Side-chain choices in a minibinder against a TonB C-terminal domain protein

A site built from proline- and leucine-rich loops, beside strands that mix hydrophobic side chains with arginine, poses a threefold chemical problem. A binder has to cover greasy surface, find partners for exposed backbone groups and accommodate positive charge. Such a site was the target here, on a TonB C-terminal domain-containing protein from Oxalobacteraceae.

Target sequence, possibly a single domain of the protein: MERTPPRTPAAIQLAANIDAYKSLAAQQIMAANGAYTFNGRLPPLLPAIVVLDLSVGPDGELKSVRVHRSRDSEASAAALAAVRRVQELFPPAAHLMHRHARTFDFSETFLFNEQYRFQLRTLSGPQ

Starting binder, a helical minibinder of 80 residues: MSFLDLYIAVSELVILANELYRRHKRETERLVEKARRASEAGDRRGLADAGLELLEFLHENGMVSDEDYAETRRRIEASR

A model of the two together, with the target as the first chain:
């Protein structure tokens, strides 16, 4: 059976602030990547960490994603692929943007285990 | 700063220290083990102390710039 793109994500509830926006975006990334994530506690030390910078348009269209910081090229590729697997628009961003901004920019940090499966910093609570 | 942020910062230092592993096997193993034990125990002060030792080791061996050293030191000390 073919997968269709999700219709309209979370349009009923606009993000009230940047932290809420990042939480919704992180949830969309997790939802698109079920086979590439891990559950439970973070390992005692992280073998790989990737920071991505994302830019979205006012309507949530992904405009760019780039590696801001990484020392592991395989993890970098995995993190970029994970963002690009999101088939739906990211949450609407217009109400959070400065009046002259063309994009809403935010970062996410991928926390990889030794099997190159990830959690996202935004959704990882105190351990 | 949160324990998660300290944990991420120290994990980054461990990644760099492991790049020195071939030259400094025993020292790298000792520092990484100290960090891992503190992390497993949820020991904030112990993790910060291990992070400061890792940072000094890396800086002495040219793996961290003076600018990154100063900033990372400040962040870890704020987390103790």
């Amino acid at each position: 059976m073919e997968r269709t793109p999700p219709r309209t994500p979370a349009a009923i509830q606009l993000a009230a602030n940047i932290d809420a926006y990042k939480s919704l975006a992180a949830q969309q990334i997790m939802a698109a990547n079920g086979a590439y994530t891990f559950n439970g506690r973070l390992p005692p030390l992280l073998p790989a960490i990737v920071v991505l910078d994302l830019s979205v348009g006012p309507d949530g269209e992904l405009k760019s994603v780039r590696v801001h910081r990484s020392r592991d090229s395989e993890a970098s590729a995995a993190a970029l692929a994970a963002v690009r697997r999101v088939q739906e628009l990211f949450p609407p961003a217009a109400h959070l943007m400065h009046r002259h901004a063309r994009t809403f920019d935010f970062s996410e940090t991928f926390l990889f285990n030794e099997q190159y499966r990830f959690q996202l910093r935004t959704l990882s609570g105190p351990q | 700063m949160s324990f998660l942020d300290l944990y991420i910062a120290v994990s980054e230092l461990v990644i760099l220290a492991n790049e020195l592993y071939r030259r400094h096997k025993r020292e790298t193993e000792r520092l990484v083990e100290k960090a891992r034990r503190a992390s497993e125990a949820g020991d904030r002060r112990g993790l910060a102390d291990a992070g400061l030792e890792l940072l000094e080791f890396l800086h002495e061996n040219g793996m961290v710039s003076d600018e990154d050293y100063a900033e990372t030191r400040r962040r870890i000390e704020a987390s103790r």

All structures and outcomes below were computed, by predicting each complex and assessing its interface, and none was measured.

In the starting model, the binder's first helix lay along the site, mixing hydrophobic contacts with hydrogen bonds and salt bridges, while its second helix met the target loop at Pro44 and Leu45. A script chose substitutions in the binder. Each design was built from, and compared with, the best one so far, called the reference.

Design 1. Following Val10 to Ser and Ser11 to Val, the binder was predicted to bind more weakly. Val10 had made no steady target contact, but Ser11 had rested against target Leu46 and hydrogen-bonded to its backbone. A valine side chain cannot make that bond, which may explain the loss, although the new complex was too uncertain to inspect and the two substitutions were not separated.

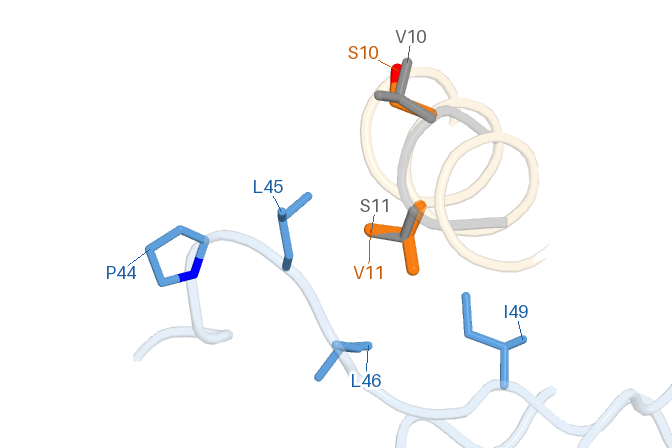
Binder Ser11 to Val and Val10 to Ser, with old side chains gray, new ones orange, and target Pro44, Leu45, Leu46 and Ile49 blue. Dashes in these pictures mark polar contacts in a single prediction; some don't hold up in repeat predictions, and the text doesn't count them.

Design 2. With Ser11 to Asn in place, the binder's modelled hold on the target loosened. Asparagine can form hydrogen bonds, but it is larger than serine and may not have fitted against the backbone of target Leu46. The binder could not be placed reliably enough to check.

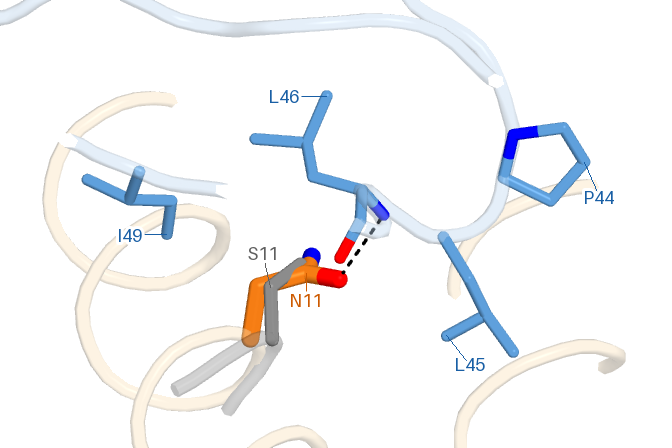
Binder Ser11 to Asn beside target Pro44, Leu45, Leu46 and Ile49.

Design 3. Tyr7 to Phe with Ala35 to Gly was expected to weaken binding. Tyr7 had lain against target Leu42, Pro43 and Leu46 and hydrogen-bonded to the Pro43 backbone, while Ala35 had touched target Leu45. Phenylalanine lacks the hydroxyl, and glycine gives up a methyl group and tends to destabilize helices. Either could have mattered, and no trustworthy pose emerged.

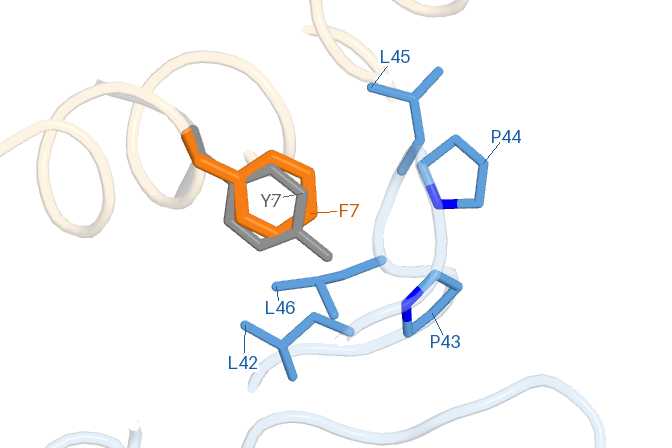
Binder Tyr7 to Phe beside the target loop from Leu42 to Leu46.

Design 4. In the presence of Leu4 to Gly and Ile8 to Phe, predicted binding appeared diminished. Leu4 had covered target Ser124, and Ile8 had nestled against target Leu111 and Arg121. Glycine may have left a gap, or the aromatic ring may have crowded its neighbors, but the new contacts could not be established.

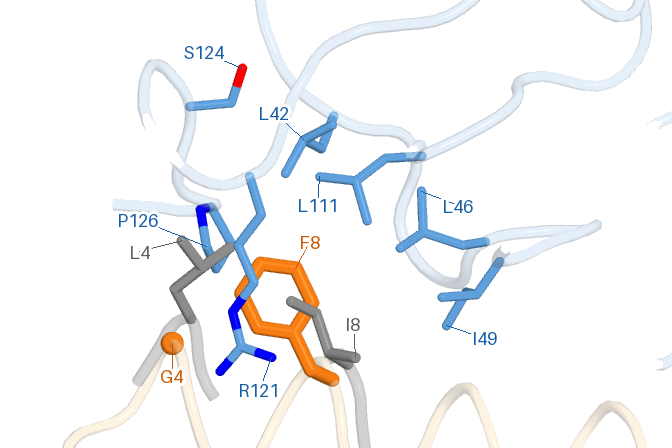
Binder Ile8 to Phe and Leu4 to Gly, with target residues including Leu111, Arg121 and Ser124.

Design 5. As for Val10 to Glu with Glu19 to Gln, the computed binding was looser than that of the reference. Glutamine removed the charge behind Glu19's salt bridge to target Arg71, and glutamate put a charge at a formerly hydrophobic position with no steady target contact. Both were plausible costs, though the resulting complex was poorly defined.

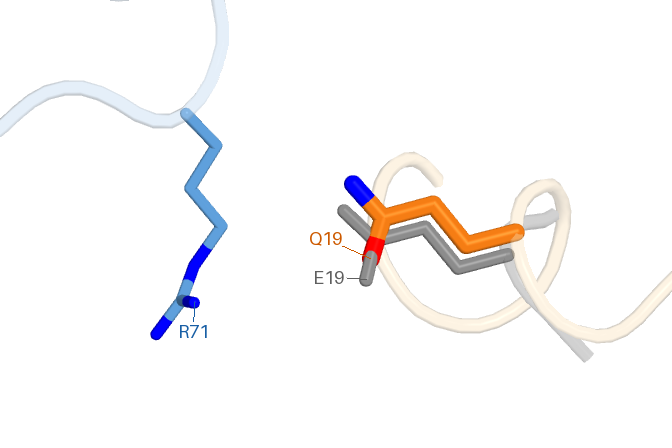
Binder Glu19 to Gln beside target Arg71.

Design 6. The His59 to Tyr variant came out as a worse binder in the prediction. His59, in the third helix, had no steady contact with the target, and the variant could not be positioned with confidence. The contacts did not explain this result.

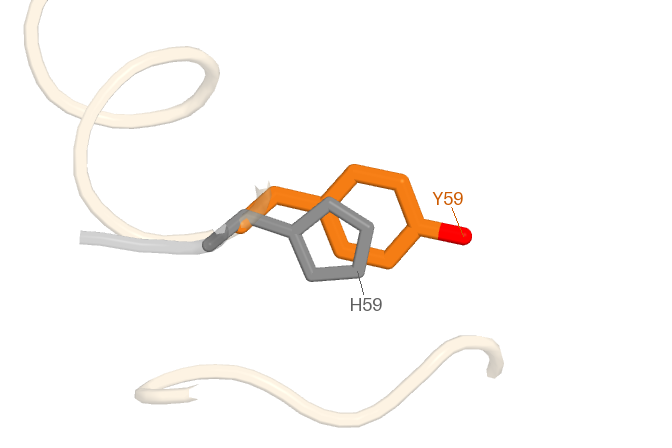
Binder His59 to Tyr, with no target residue near enough to be drawn.

Design 7. Following Asp5 to Glu and Ile15 to Gln, the modelled binding was weaker. Asp5 had formed a salt bridge with target Arg121, and Ile15 had leaned on target Pro47, Ile49 and Arg71. Glutamate kept the charge at a longer reach, while glutamine brought a polar amide to a largely hydrophobic patch. The pose was unreliable and neither change was isolated. The starting binder remained the reference.

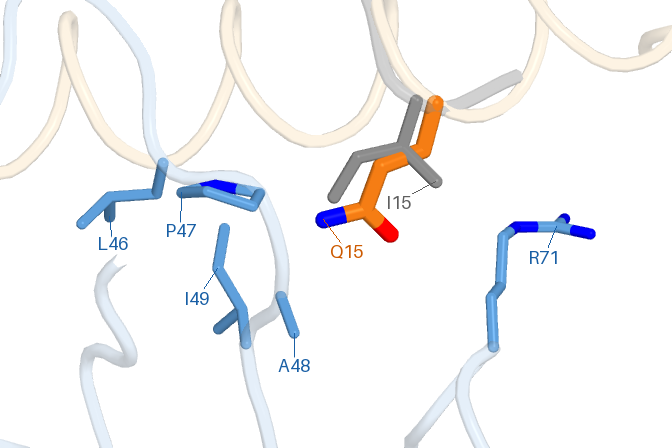
Binder Ile15 to Gln, with target residues including Pro47, Ile49 and Arg71.

Design 8. Once Ile15 to Leu and Ile76 to Leu were present, the binder's predicted hold tightened greatly. Leu15 kept the contacts with target Pro47 and Ile49 but no longer touched target Arg71. Position 76, in the fourth helix, had no steady target contact before or after. Leucine branches farther from the backbone than isoleucine and generally suits a helix better, which could have helped at either position. Both substitutions were carried forward in the new reference.

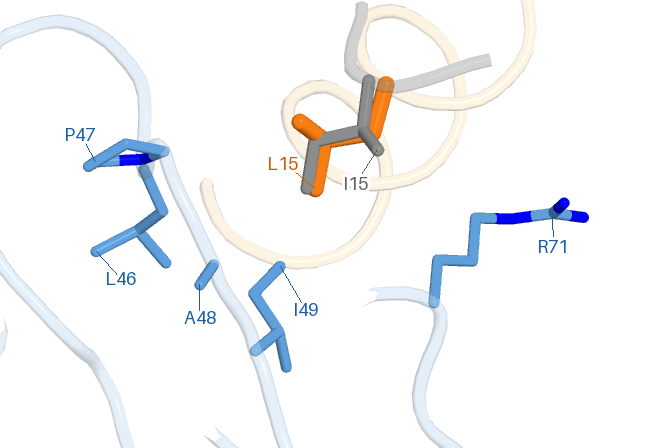
Binder Ile15 to Leu, with target residues including Pro47, Ile49 and Arg71.

Design 9. Leu15 to Ile was expected to weaken binding. The restored isoleucine touched target Ala48 and Arg71 as well as Pro47 and Ile49, and binder Phe3 gained a contact with target Gln127, so a wider spread of contacts did not mean a better design. Because Leu76 stayed, this reversal isolated a benefit of Leu15, perhaps from its shape or its helical preference. It did not establish what Leu76 contributed.

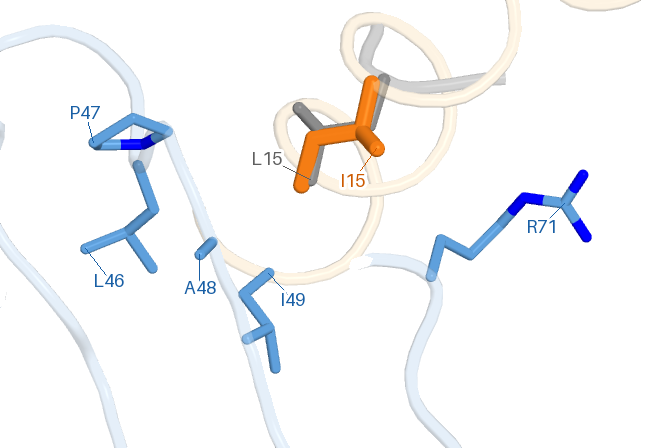
Binder Leu15 to Ile beside target Leu46, Pro47, Ala48, Ile49 and Arg71.

Design 10. In the presence of Ser11 to Asn and Leu16 to Met, computed binding appeared sharply diminished. Ser11 had bonded to the backbone of target Leu46, and Leu16 had lain against target Arg71. No dependable arrangement was found for their replacements. Asn11 had already been unfavorable in design 2, so little could be concluded about methionine.

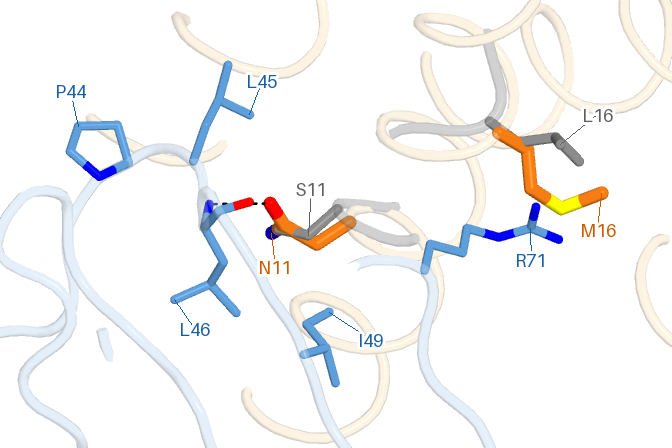
Binder Ser11 to Asn and Leu16 to Met, with target residues including Leu46 and Arg71.

Design 11. For Leu15 to Ile with Arg26 to Ala, the prediction was much looser binding. Leu15 had sat against target Pro47 and Ile49, whereas Arg26, in the second helix, had no steady target contact. The loss exceeded that from Ile15 alone, hinting that Arg26 supported the binder indirectly, but the complex was too uncertain to show how.

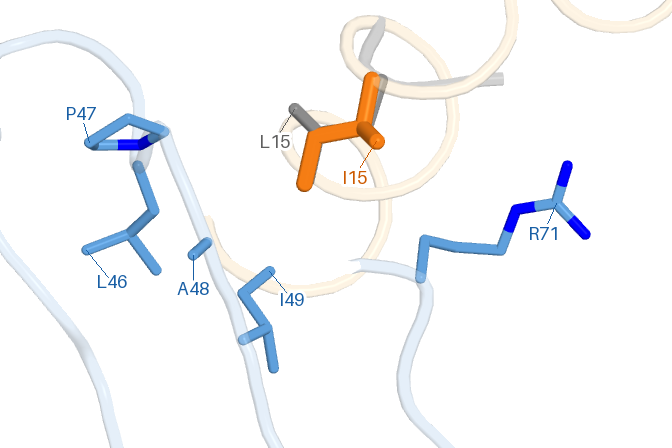
Binder Leu15 to Ile, with target residues including Pro47, Ala48 and Ile49.

Design 12. The variant with Ser11 to Asn and Leu15 to Ile bound far worse in the model. It altered both the hydrogen-bond partner of target Leu46 and the side chain covering target Pro47 and Ile49, and it yielded no credible pose. Each substitution had been unfavorable alone, and pairing them one helical turn apart brought no rescue.

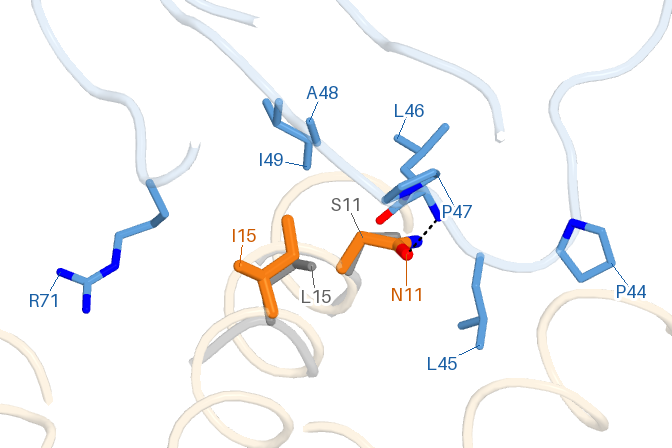
Binder Leu15 to Ile and Ser11 to Asn beside target Pro44 through Ile49 and Arg71.

Design 13. Following Ser11 to Asn and Leu15 to Gln, the binder was predicted to bind far more weakly. Its placement was unresolved, but glutamine would be expected to cover hydrophobic target Pro47 and Ile49 less well than leucine. That remained an inference, since the serine bonded to target Leu46 was replaced at the same time.

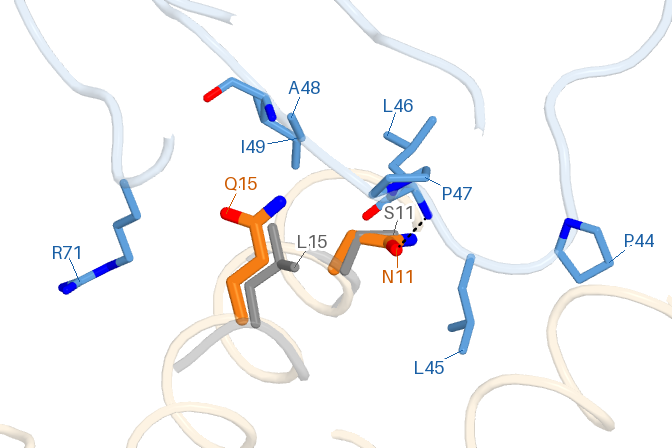
Binder Leu15 to Gln and Ser11 to Asn beside target Pro44 through Ile49 and Arg71.

Design 14. With Ser11 to Asn as the only change, the modelled hold loosened greatly. The new contacts were again uncertain, but this substitution alone sufficed for a large loss, so the size of the losses in designs 10, 12 and 13 said little about its partners. Together with the valine in design 1, it suggested that the backbone of target Leu46 was best met by a very small side chain bearing a hydroxyl.

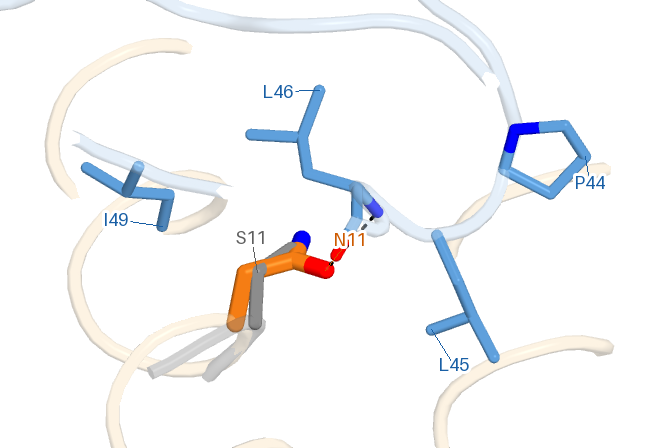
Binder Ser11 to Asn with target Pro44, Leu45, Leu46 and Ile49.

Design 15. Ser39 to Ala was expected to weaken binding severely. Ser39, in the second helix, had touched target Pro44 and hydrogen-bonded to its backbone. Alanine is small and suits helices, so the missing hydroxyl was the likeliest cause, although no reliable structure was available to confirm it.

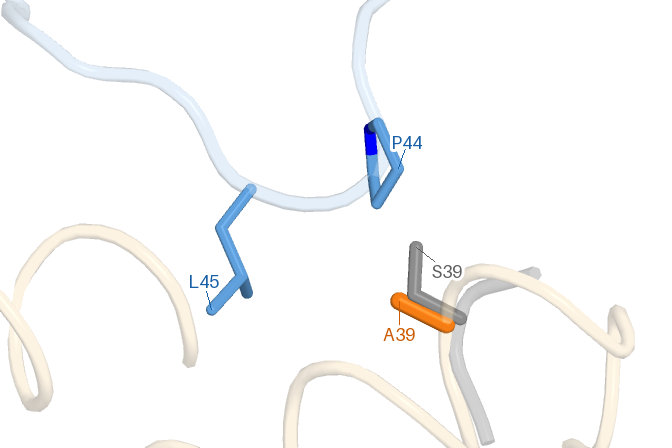
Binder Ser39 to Ala beside target Pro44 and Leu45.

Design 16. In the presence of Ile8 to Met and Glu12 to Met, predicted binding appeared greatly diminished. Met8 kept the contacts with target Leu111 and Arg121 and also reached target Thr109. Met12 still touched target Ile49 but lost the salt bridge to target Arg69. Losing that charge pair was a plausible cause, though the more flexible side chain at position 8 could also have contributed.

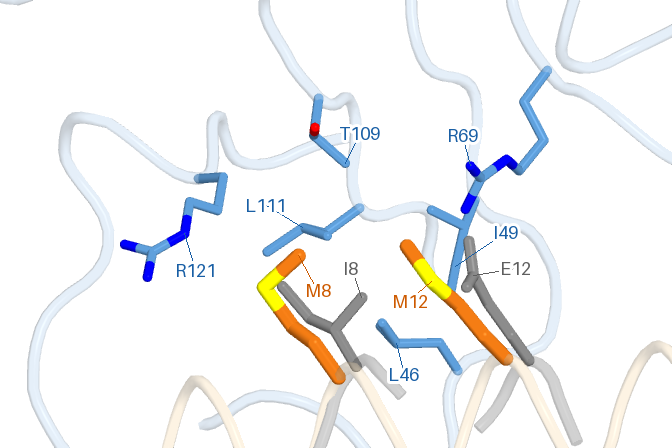
Binder Ile8 to Met and Glu12 to Met, with target residues including Ile49, Arg69, Thr109, Leu111 and Arg121.

Design 17. As for Val32 to Ile, the computed binding was much looser. Both side chains, in the second helix, only grazed target Leu45, but after the substitution binder Ala35 lost its own contact with that leucine. The added bulk may have disturbed how the helix sat against the loop.

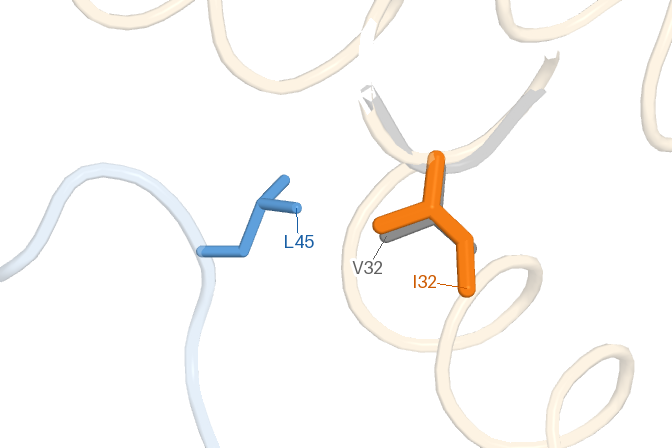
Binder Val32 to Ile beside target Leu45.

Design 18. The Thr28 to Val variant came out as a better binder in the prediction. Neither residue at this second-helix position made steady contact with the target, so the contacts offered no explanation. Valine swaps threonine's hydroxyl for a methyl group while keeping its shape, which might have improved packing within the binder. This design became the reference.

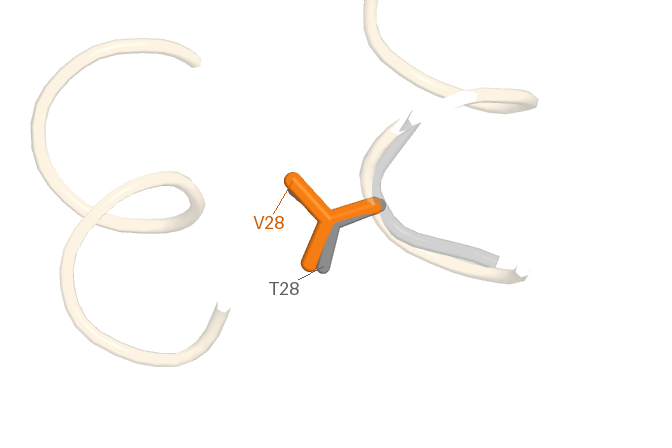
Binder Thr28 to Val, with no target residue near enough to be drawn.

The best design overall was design 18, which carried Ile15 to Leu, Thr28 to Val and Ile76 to Leu. It was predicted to bind far better than the starting binder, and its interface was modelled with confidence.

Final sequence: MSFLDLYIAVSELVLLANELYRRHKREVERLVEKARRASEAGDRRGLADAGLELLEFLHENGMVSDEDYAETRRRLEASR

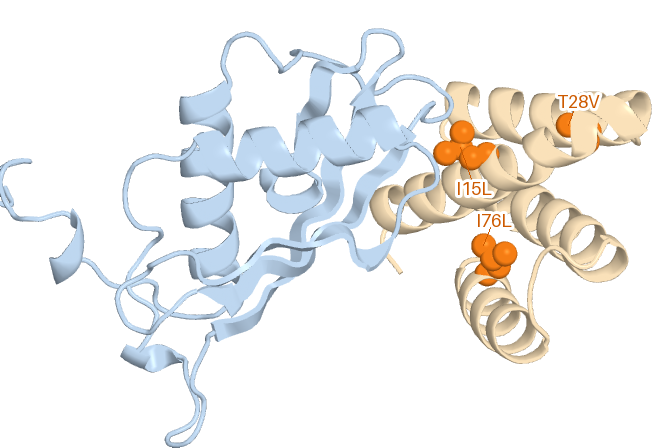
The whole final complex, with the target pale blue, the binder pale orange and the side chains that differ from the start as orange spheres.

The predictions favored a binder that met the target loop's backbone with hydroxyl groups: Tyr7 for target Pro43, Ser39 for target Pro44 and Ser11 for target Leu46. The evidence was firmest for the serines, where Asn11 alone or Ala39 alone caused a large predicted loss. Tyr7 was changed only alongside another residue.

Around those bonds, the predictions favored closely fitted hydrophobic side chains. Leucine was preferred to isoleucine at binder position 15, against target Pro47 and Ile49. In the final model, binder Ile8 covered target Ile49, Leu111 and Arg121, while binder Val14, Ala35 and Arg36 gathered around target Leu45. Binder Leu4, Leu16 and Glu40 touched target Ser124, Arg71 and Pro44, respectively. Acidic side chains supplied the charge pairs, binder Asp5 with target Arg121 and binder Glu12 with target Arg69, though neither was varied alone. The initial salt bridge from binder Glu19 to target Arg71 was absent from the final interface.

The predictions argued against replacing the serines or enlarging binder Val32 and, less conclusively, against introducing glycine at contact positions, making position 15 polar or removing acidic groups. Positions without steady target contact also deserved attention, since the models preferred valine at binder position 28 and histidine at 59. The changes they rewarded kept side-chain size nearly constant and left the hydrogen bonds to the loop intact.